# An antibody Fv against springtail glutaredoxin-2

The surface covered by this antibody Fv took in helices, a stretch of β-strand and several loops of mitochondrial glutaredoxin-2 from Folsomia candida. The structures and binding effects described here all came from computation rather than measurement.

Target sequence: MGNILGNQQPEQKQLSAMELKEIRGNLEKMIKENKVVVFSKTYCPYALKAKKTLDNLTKNYLVIELNGHPQGSEIQEILAQMTGASTVPRVFVGGVCIGGGDDTVRLYKSGELEKMLTN

Starting design: VH: QVQLKQSDAELVKPGASVKISCKASGYNIEYYAMHWVKQKPEQGLDWIGYIQLAFNDKKYNEKFKDKVTLTADKSSSTASMHLNSLTSEDSAVYFCKRQNNNIGYWGQGTTLTVSS VL: DILMTQSHKFMSTSVGDRVSITCKASQDIGEALAWYQQKPGRSPKVLIYSATSRFTGVPDRFTGSGSGTDFTLTISNVQSEDLTDYFCQQSFDIQLTFGVGTKLELK

Computed backbone of the complex, before any changes:
């Protein structure tokens, strides 16, 4: 039995335009309804950095792990269209993308992240 | 606060099916993955799978793929695990658990006893 | 699967002592490790997450350390209520795996 970590799908699914629109709608709703959302991969050290930084201020942040998600690559691509970056982590606070792990750390150190969480 | 309350213990006969439920409170079940874990006495824990209503995401451990069906209902804030074709090897305590990052909140467990 | 090994199923100690419980991963999992305490008949409760971070309300005597493949839960000044089961969990993979646990017993 091989290690399931990083299990690669044997072939990539093709999604219709309507399915992609539904995914985007779900993403926008999730980002709007949750104060903090972190799009992540379980093995990503930069995503862990963002999570640990947020832990200093709140334990109430939603994490979406894209590496296990059947639509993970499509979600990541839609996030790139929305934010201009395709990498994880992608961090949203109050419906606004604040960037990745380094951006999260920077905003924490400046005190701006805490202000965004308390608004 | 996050709380997970599971259905009562079950005593069932071999060959039957059972549904174990997990009612969540303190958060929106739609967005967080609900995981299920099997624990037998004196043995380790086995991860069964998860369900996440956002994006209709389910994943199963191959060991349980033909044994278990996971469902969830937003309106009742309840996740459920259906186990079929029960045998004595299915006797265990089953936990629901909300995994988010490295932090897990666990239900109280539901004891399933399969006995003839 | 990522195998989580706790080499000691049982460990003996005395109240007031310091004890260290170890967990080894079969591959580098970074800091994606949690420690749980489980009392008989009860659900697990998180003590340490992300290898070293103490969860809210967990006493200072519980300390997590390590990264990569080797992890340690240290309990300083052991109390009688600490004489129970401890297991590790990795979350580096979507499929969670667990150590089989270490039962801490009175010497």
């Amino acid at each position: 039995m091989g290690n399931i970590l990083g299990n690669q799908q044997p072939e990539q699914k093709q999604l219709s335009a309507m399915e992609l629109k539904e995914i985007r709608g779900n993403l926008e709703k999730m980002i709007k309804e949750n104060k903090v959302v972190v799009f992540s991969k379980t093995y990503c050290p930069y995503a862990l950095k963002a999570k640990k930084t947020l832990d200093n201020l709140t334990k109430n942040y939603l994490v979406i792990e894209l590496n296990g998600h059947p639509q993970g690559s499509e979600i990541q691509e839609i996030l790139a269209q929305m934010t201009g970056a395709s990498t994880v982590p992608r961090v949203f606070v109050g419906g606004v993308c604040i960037g990745g792990g380094d951006d999260t750390v920077r905003l924490y150190k400046s005190g701006e992240l805490e202000k965004m969480l308390t608004n | 606060q996050v709380q997970l309350k599971q259905s009562d213990a079950e005593l069932v006969k071999p060959g039957a099916s059972v549904k174990i439920s997990c009612k969540a409170s303190g958060y929106n079940i739609e967005y967080y993955a609900m995981h299920w874990v099997k624990q037998k006495p004196e043995q380790g824990l086995d991860w069964i799978g998860y369900i996440q209503l956002a994006f209709n995401d389910k994943k199963y451990n191959e060991k349980f793929k033909d044994k278990v069906t996971l469902t969830a209902d937003k309106s009742s804030s309840t996740a459920s695990m259906h186990l079929n074709s029960l045998t004595s090897e299915d006797s265990a305590v089953y936990f629901c658990k909300r995994q988010n990052n490295n932090i897990g909140y666990w239900g109280q467990g539901t004891t399933l006893t399969v006995s003839s | 699967d990522i195998l989580m090994t706790q080499s000691h199923k049982f460990m003996s100690t005395s109240v007031g002592d310091r004890v260290s419980i170890t967990c080894k991963a079969s591959q580098d999992i970074g800091e994606a490790l949690a420690w749980y305490q489980q009392k008989p008949g009860r659900s697990p409760k998180v003590l340490i997450y992300s290898a070293t971070s103490r969860f809210t309300g967990v006493p200072d005597r519980f300390t997590g350390s390590g990264s990569g493949t080797d992890f340690t839960l240290t309990i300083s000044n052991v109390q009688s209520e600490d004489l129970t089961d401890y297991f590790c969990q990795q979350s580096f993979d979507i499929q969670l795996t667990f150590g089989v646990g270490t039962k801490l017993e009175l010497k």

Residues are numbered sequentially along each chain, rather than by an antibody scheme. H: marks the binder's heavy chain and L: its light chain, while target residues have no prefix.

In the starting model, CDR-H1 and CDR-H2 covered the helix around M30 and the loop around H69. CDR-H3 lay against the strand at L62 and V63. The light chain reached the T42 loop and the helix carrying L48, K52 and D55. Each step mutated the running best and was compared with it.

## Light-chain serines near T42 and K52

The first step was L:S91T, in CDR-L3, where the serine only grazed T42. For this variant, the predicted strength of binding shrank. The threonine made no more contact than the serine had. Elsewhere, H:Y50 lost its hydrogen bond to the G68 backbone, and H:F55 lost contact with N26. The extra methyl group may have shifted the Fv slightly, though nothing at the site itself explained the result. The starting design remained the running best.

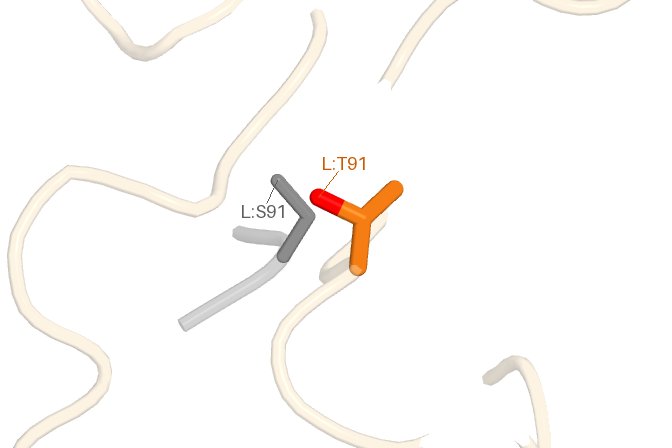
The L:S91T site, with the old side chain gray and the new one orange; target residues, blue in close-ups, were too distant to be drawn here. Throughout, dashed lines are the polar contacts of just the one model drawn; the description keeps to bonds found in a majority of the models.

L:S50T made the same exchange in CDR-L2, at a serine that brushed L48 and K52. It was predicted to be neutral for binding. The threonine rested against both residues, so there was apparently room for a methyl group, but the added contact brought no clear benefit. It was not kept.

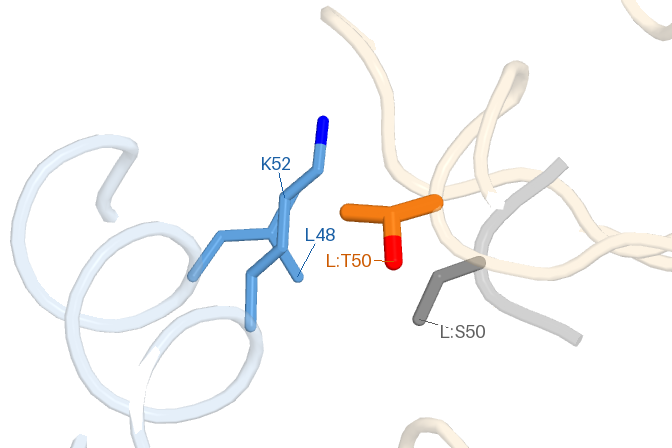
L:S50T beside target residues L48 and K52.

## CDR-H2 and CDR-H3 along the helix and strand

H:Q52E and H:A54L came together in CDR-H2. The glutamine had been in marginal contact with I64 and H69, and the alanine with M30. With the pair, the modelled binder held the target more firmly.

H:E52 had no lasting contact with the target. H:L54 lay against N26 and M30, and its backbone formed a hydrogen bond to N26. Several other contacts shifted, and H:Y50 lost its bond to G68. Leucine plausibly covered nonpolar helix surface that alanine was too short to reach, but neither mutation was tested alone. Both entered the running best.

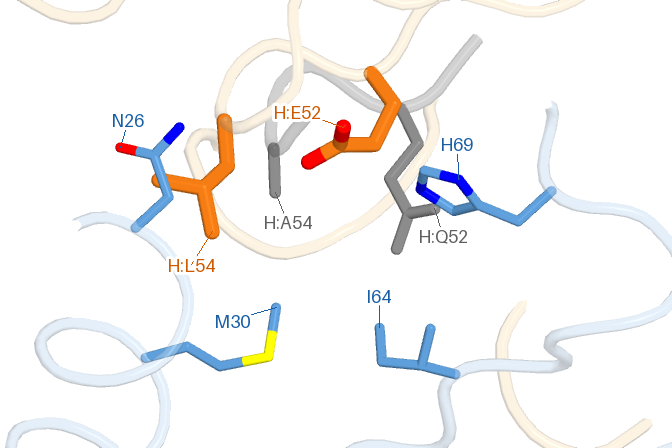
H:Q52E and H:A54L with target residues N26, M30, I64 and H69.

H:N101Q lengthened a CDR-H3 asparagine that hydrogen-bonded to Y61 and leaned on Y61 and V63. According to the structural model, it decreased binding to the target. Glutamine kept the same interactions, so the contacts offered no explanation. A longer side chain may have paid more in lost flexibility to make them. The asparagine stayed.

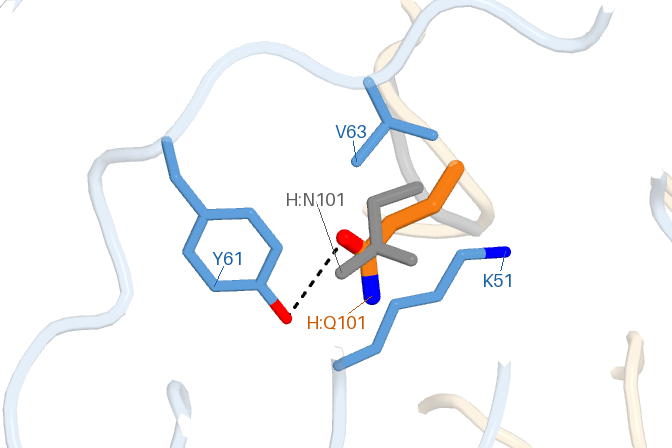
H:N101Q near target residues K51, Y61 and V63.

H:D57E lengthened an acidic CDR-H2 side chain that rested on P70. For this variant, the computed strength of binding persisted. Glutamate also rested on P70 and found no new partner, which suggested that extra reach alone was of little use here. The running best was unchanged.

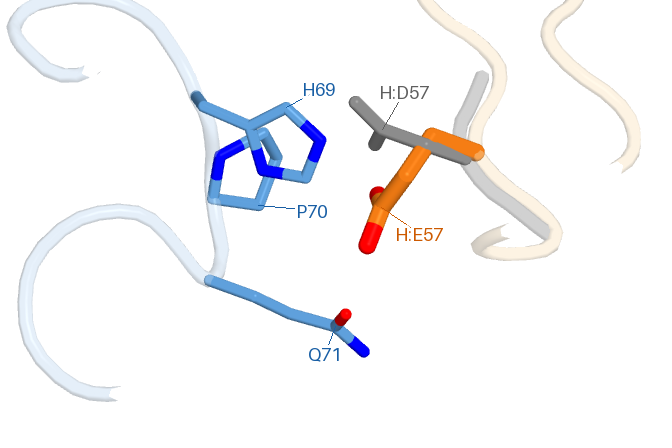
H:D57E beside target residues H69, P70 and Q71.

H:N100I replaced the CDR-H3 asparagine that hydrogen-bonded to the backbone of Y61 and V63. It was predicted to be strongly unfavorable for binding. Isoleucine made no consistent contact, and neighbouring H:N101 lost its bond to Y61 and its contact with V63. New hydrogen bonds from H:K59 to the G68 backbone and from H:R98 to N60 did not compensate.

An asparagine amide can both donate and accept hydrogen bonds, which suits the exposed backbone at a strand's edge. A hydrocarbon side chain can do neither, and this probably accounted for the loss. The mutation was discarded.

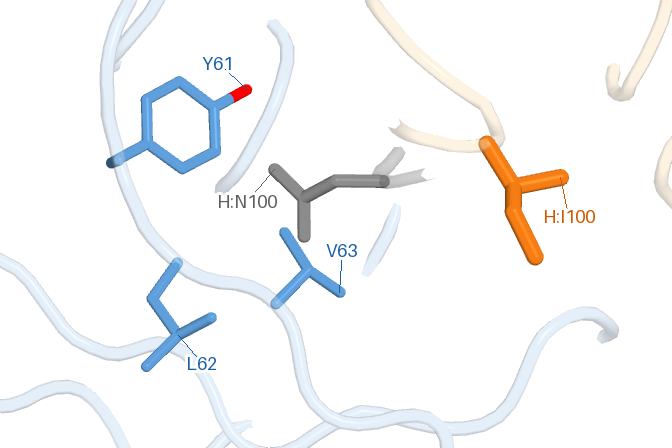
H:N100I facing target residues Y61, L62 and V63.

## Aromatic and polar contacts across both chains

L:Y49W altered a framework tyrosine that hydrogen-bonded to D55 and lay against D55 and K59. With tryptophan there, the modelled binder held the target much less firmly. The larger ring sat against K51, K52 and D55, without the hydrogen bond or the K59 contact. L:E31 also lost contact with L48, and L:F92 its packing against T42. The site seemed to suit tyrosine's smaller ring and terminal hydroxyl, and tyrosine was retained.

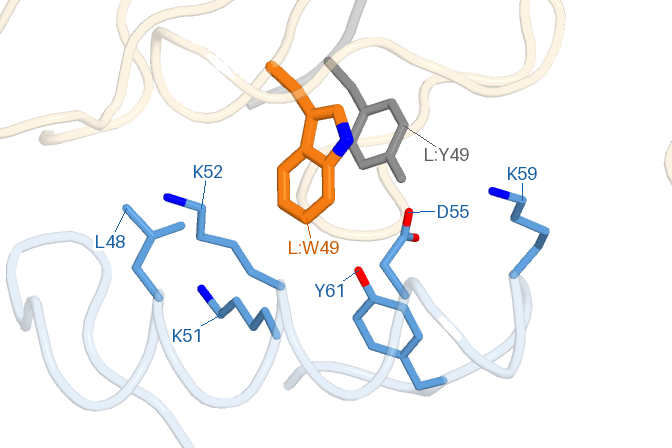
L:Y49W among target residues L48, K51, K52, D55, K59 and Y61.

The next step combined H:F55E and L:F92L. H:F55 sat among N26, L27, M30, H69, Q71 and I75. L:F92 lay against T42 and Y43, with a hydrogen bond from its backbone to T42. According to the structural model, the pair greatly decreased binding to the target.

No reliable arrangement of the complex emerged, so new contacts could not be read. Placing a carboxylate among leucine, methionine and isoleucine side chains would likely be costly, because it sheds water without gaining a charged partner. Losing the ring beside Y43 could also have mattered, and the two effects were not separated. Both phenylalanines stayed.

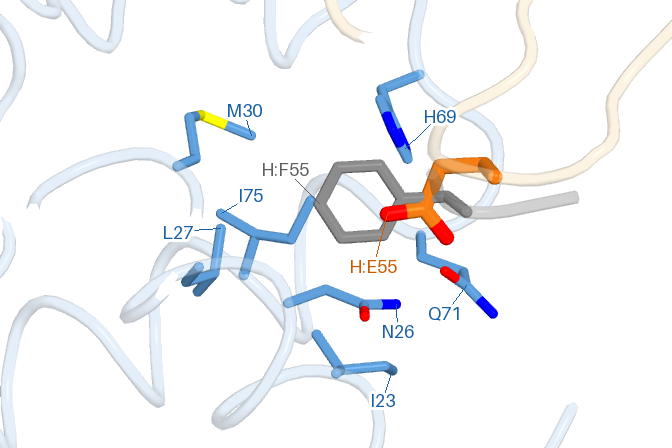
The H:F55E site with target residues I23, N26, L27, M30, H69, Q71 and I75.

H:N100H was paired with L:E31G. The asparagine had bonded to the backbone of Y61 and V63, while the CDR-L1 glutamate touched L48 and formed a salt bridge with K52. For this variant, the predicted strength of binding shrank sharply.

Histidine touched Y61 and V63 but kept only the backbone bond to Y61, and glycine had no stable contact. As with isoleucine at H:100, the bond to V63 was gone, which fitted a need for both bonds. However, glycine also removed contacts and may have loosened its loop, so the cause remained uncertain. Neither mutation was kept.

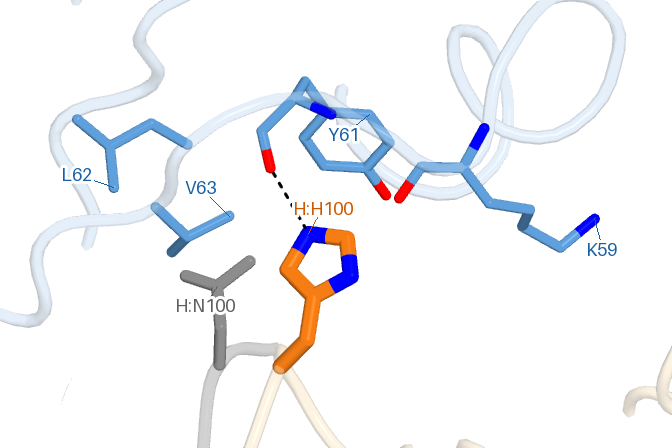
The H:N100H site with target residues K59, Y61, L62 and V63.

## The H69 loop and the helix around M30

H:D57N exchanged the aspartate resting on P70 for its uncharged amide counterpart. It was predicted to be favorable for binding. Asparagine kept the P70 contact and added a hydrogen bond to Q71, while H:F55 gained contact with I23. Neither aspartate nor glutamate had made that bond, so the amide's ability to donate hydrogen, or its lack of charge, probably suited this loop. H:D57N joined the running best.

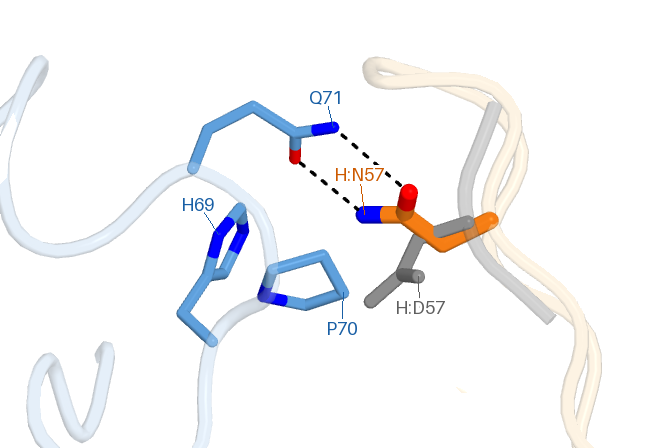
H:D57N beside target residues H69, P70 and Q71.

H:Y31N came with L:S91E. The CDR-H1 tyrosine had spread across K29, M30, E33 and N34, and the serine had only skimmed T42. With both mutations, the binder was predicted to hold the target far less firmly.

H:N31 hydrogen-bonded to N34 and touched L62, but no longer covered the helix. L:E91 remained at the fringe of T42. H:L54 lost its backbone bond to N26, and H:F55 lost contact with I23 and Q71. Removing the broad ring was a plausible cause, but so was enlarging L:S91, where even threonine had fared worse. The pair was dropped.

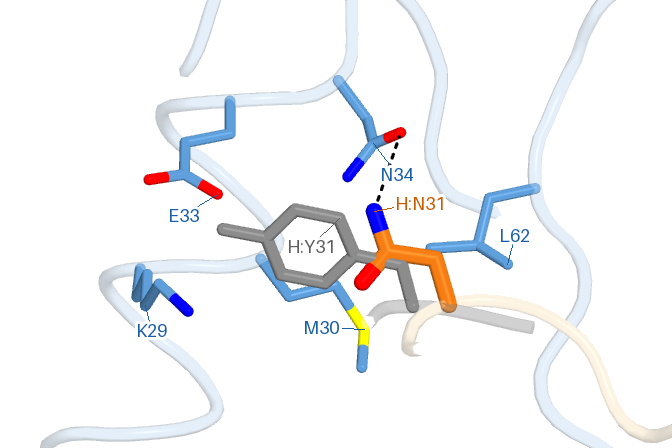
The H:Y31N site with target residues K29, M30, E33, N34 and L62.

## The light chain along the K52 helix

L:S53E introduced an acid in CDR-L2, where serine made glancing contact with D55. According to the structural model, it left binding to the target essentially unaffected. The glutamate lay near the like charge of D55, but water may have screened the repulsion. It was not adopted.

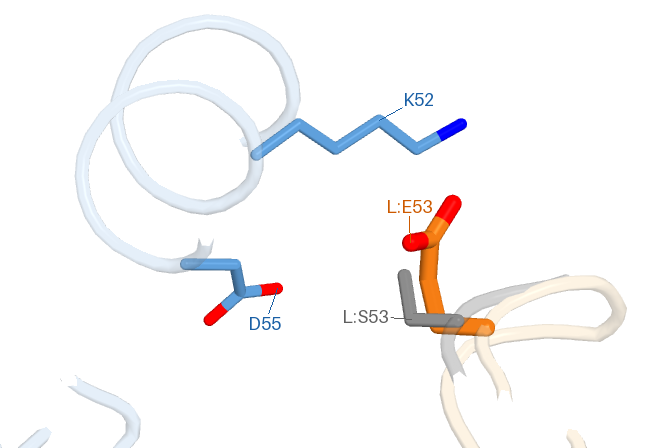
L:S53E near target residues K52 and D55.

L:T56S removed a methyl group from a CDR-L2 threonine that scarcely reached K59. For this variant, the computed strength of binding persisted. Serine stayed just as peripheral, and neighbouring L:F55 lost its contact with K59, suggesting that this contact contributed little. The threonine remained.

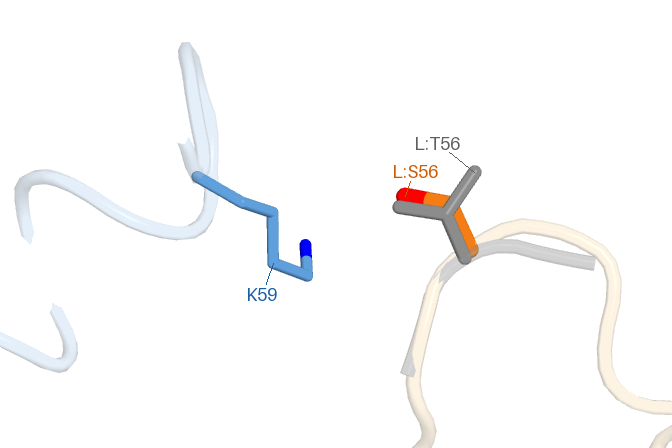
L:T56S beside target residue K59.

L:E31P replaced the glutamate that touched L48 and paired with K52. It was predicted to be neutral for binding. Proline kept the L48 contact but could not form the salt bridge, and L:F92 no longer packed against T42.

The salt bridge therefore seemed dispensable, at least with proline in its place. This cast more suspicion on H:N100H in the earlier pair, although glycine had also lost the L48 contact. The running best stood.

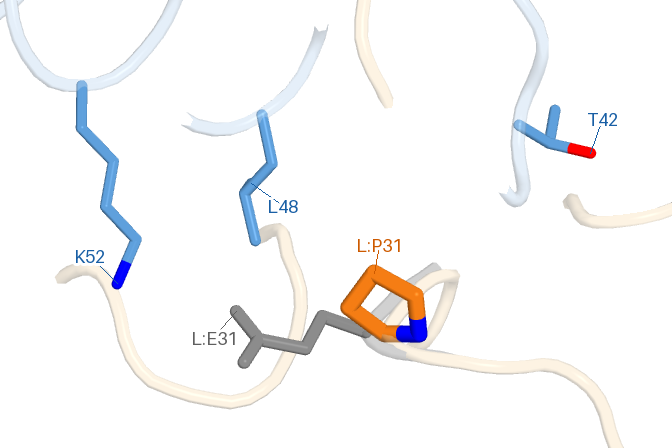
L:E31P with target residues T42, L48 and K52.

## What this target wanted from a binder

The best design overall carried H:Q52E, H:A54L and H:D57N. Its predicted binding was far better than that of the starting design, and its interface was modelled with confidence.

Final design: VH: QVQLKQSDAELVKPGASVKISCKASGYNIEYYAMHWVKQKPEQGLDWIGYIELLFNNKKYNEKFKDKVTLTADKSSSTASMHLNSLTSEDSAVYFCKRQNNNIGYWGQGTTLTVSS VL: DILMTQSHKFMSTSVGDRVSITCKASQDIGEALAWYQQKPGRSPKVLIYSATSRFTGVPDRFTGSGSGTDFTLTISNVQSEDLTDYFCQQSFDIQLTFGVGTKLELK

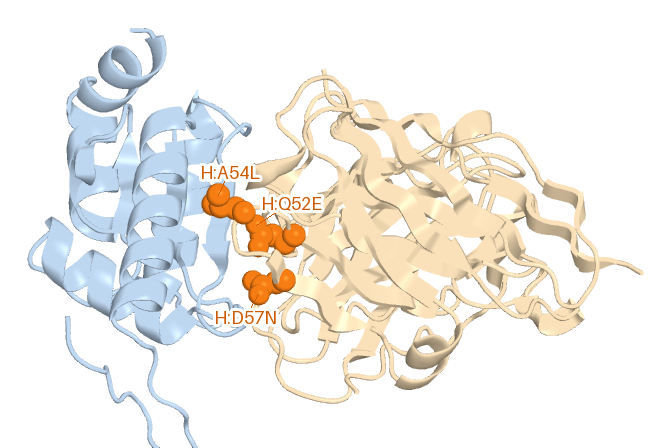
The whole final complex, with the target pale blue, the binder pale orange and the side chains that differ from the start as orange spheres.

The predictions favored broad hydrophobic and aromatic cover over the N26 to N34 region and the T42 loop. H:Y31, H:L54, H:F55 and L:F92 supplied it, although each was tested only alongside another mutation. They also favored short amides, with H:N100 on the backbone of Y61 and V63, H:N101 on Y61 and H:N57 on Q71. At L:49, they preferred a tyrosine bonded to D55.

Changes to avoid were a hydrophobic side chain at H:100, a longer amide at H:101, tryptophan at L:49 and anything tried that was larger than serine at L:91. An acid at H:55 was suspect too. The substitutions at L:50, L:53 and L:56, and proline at L:31, were tolerated without predicted gain.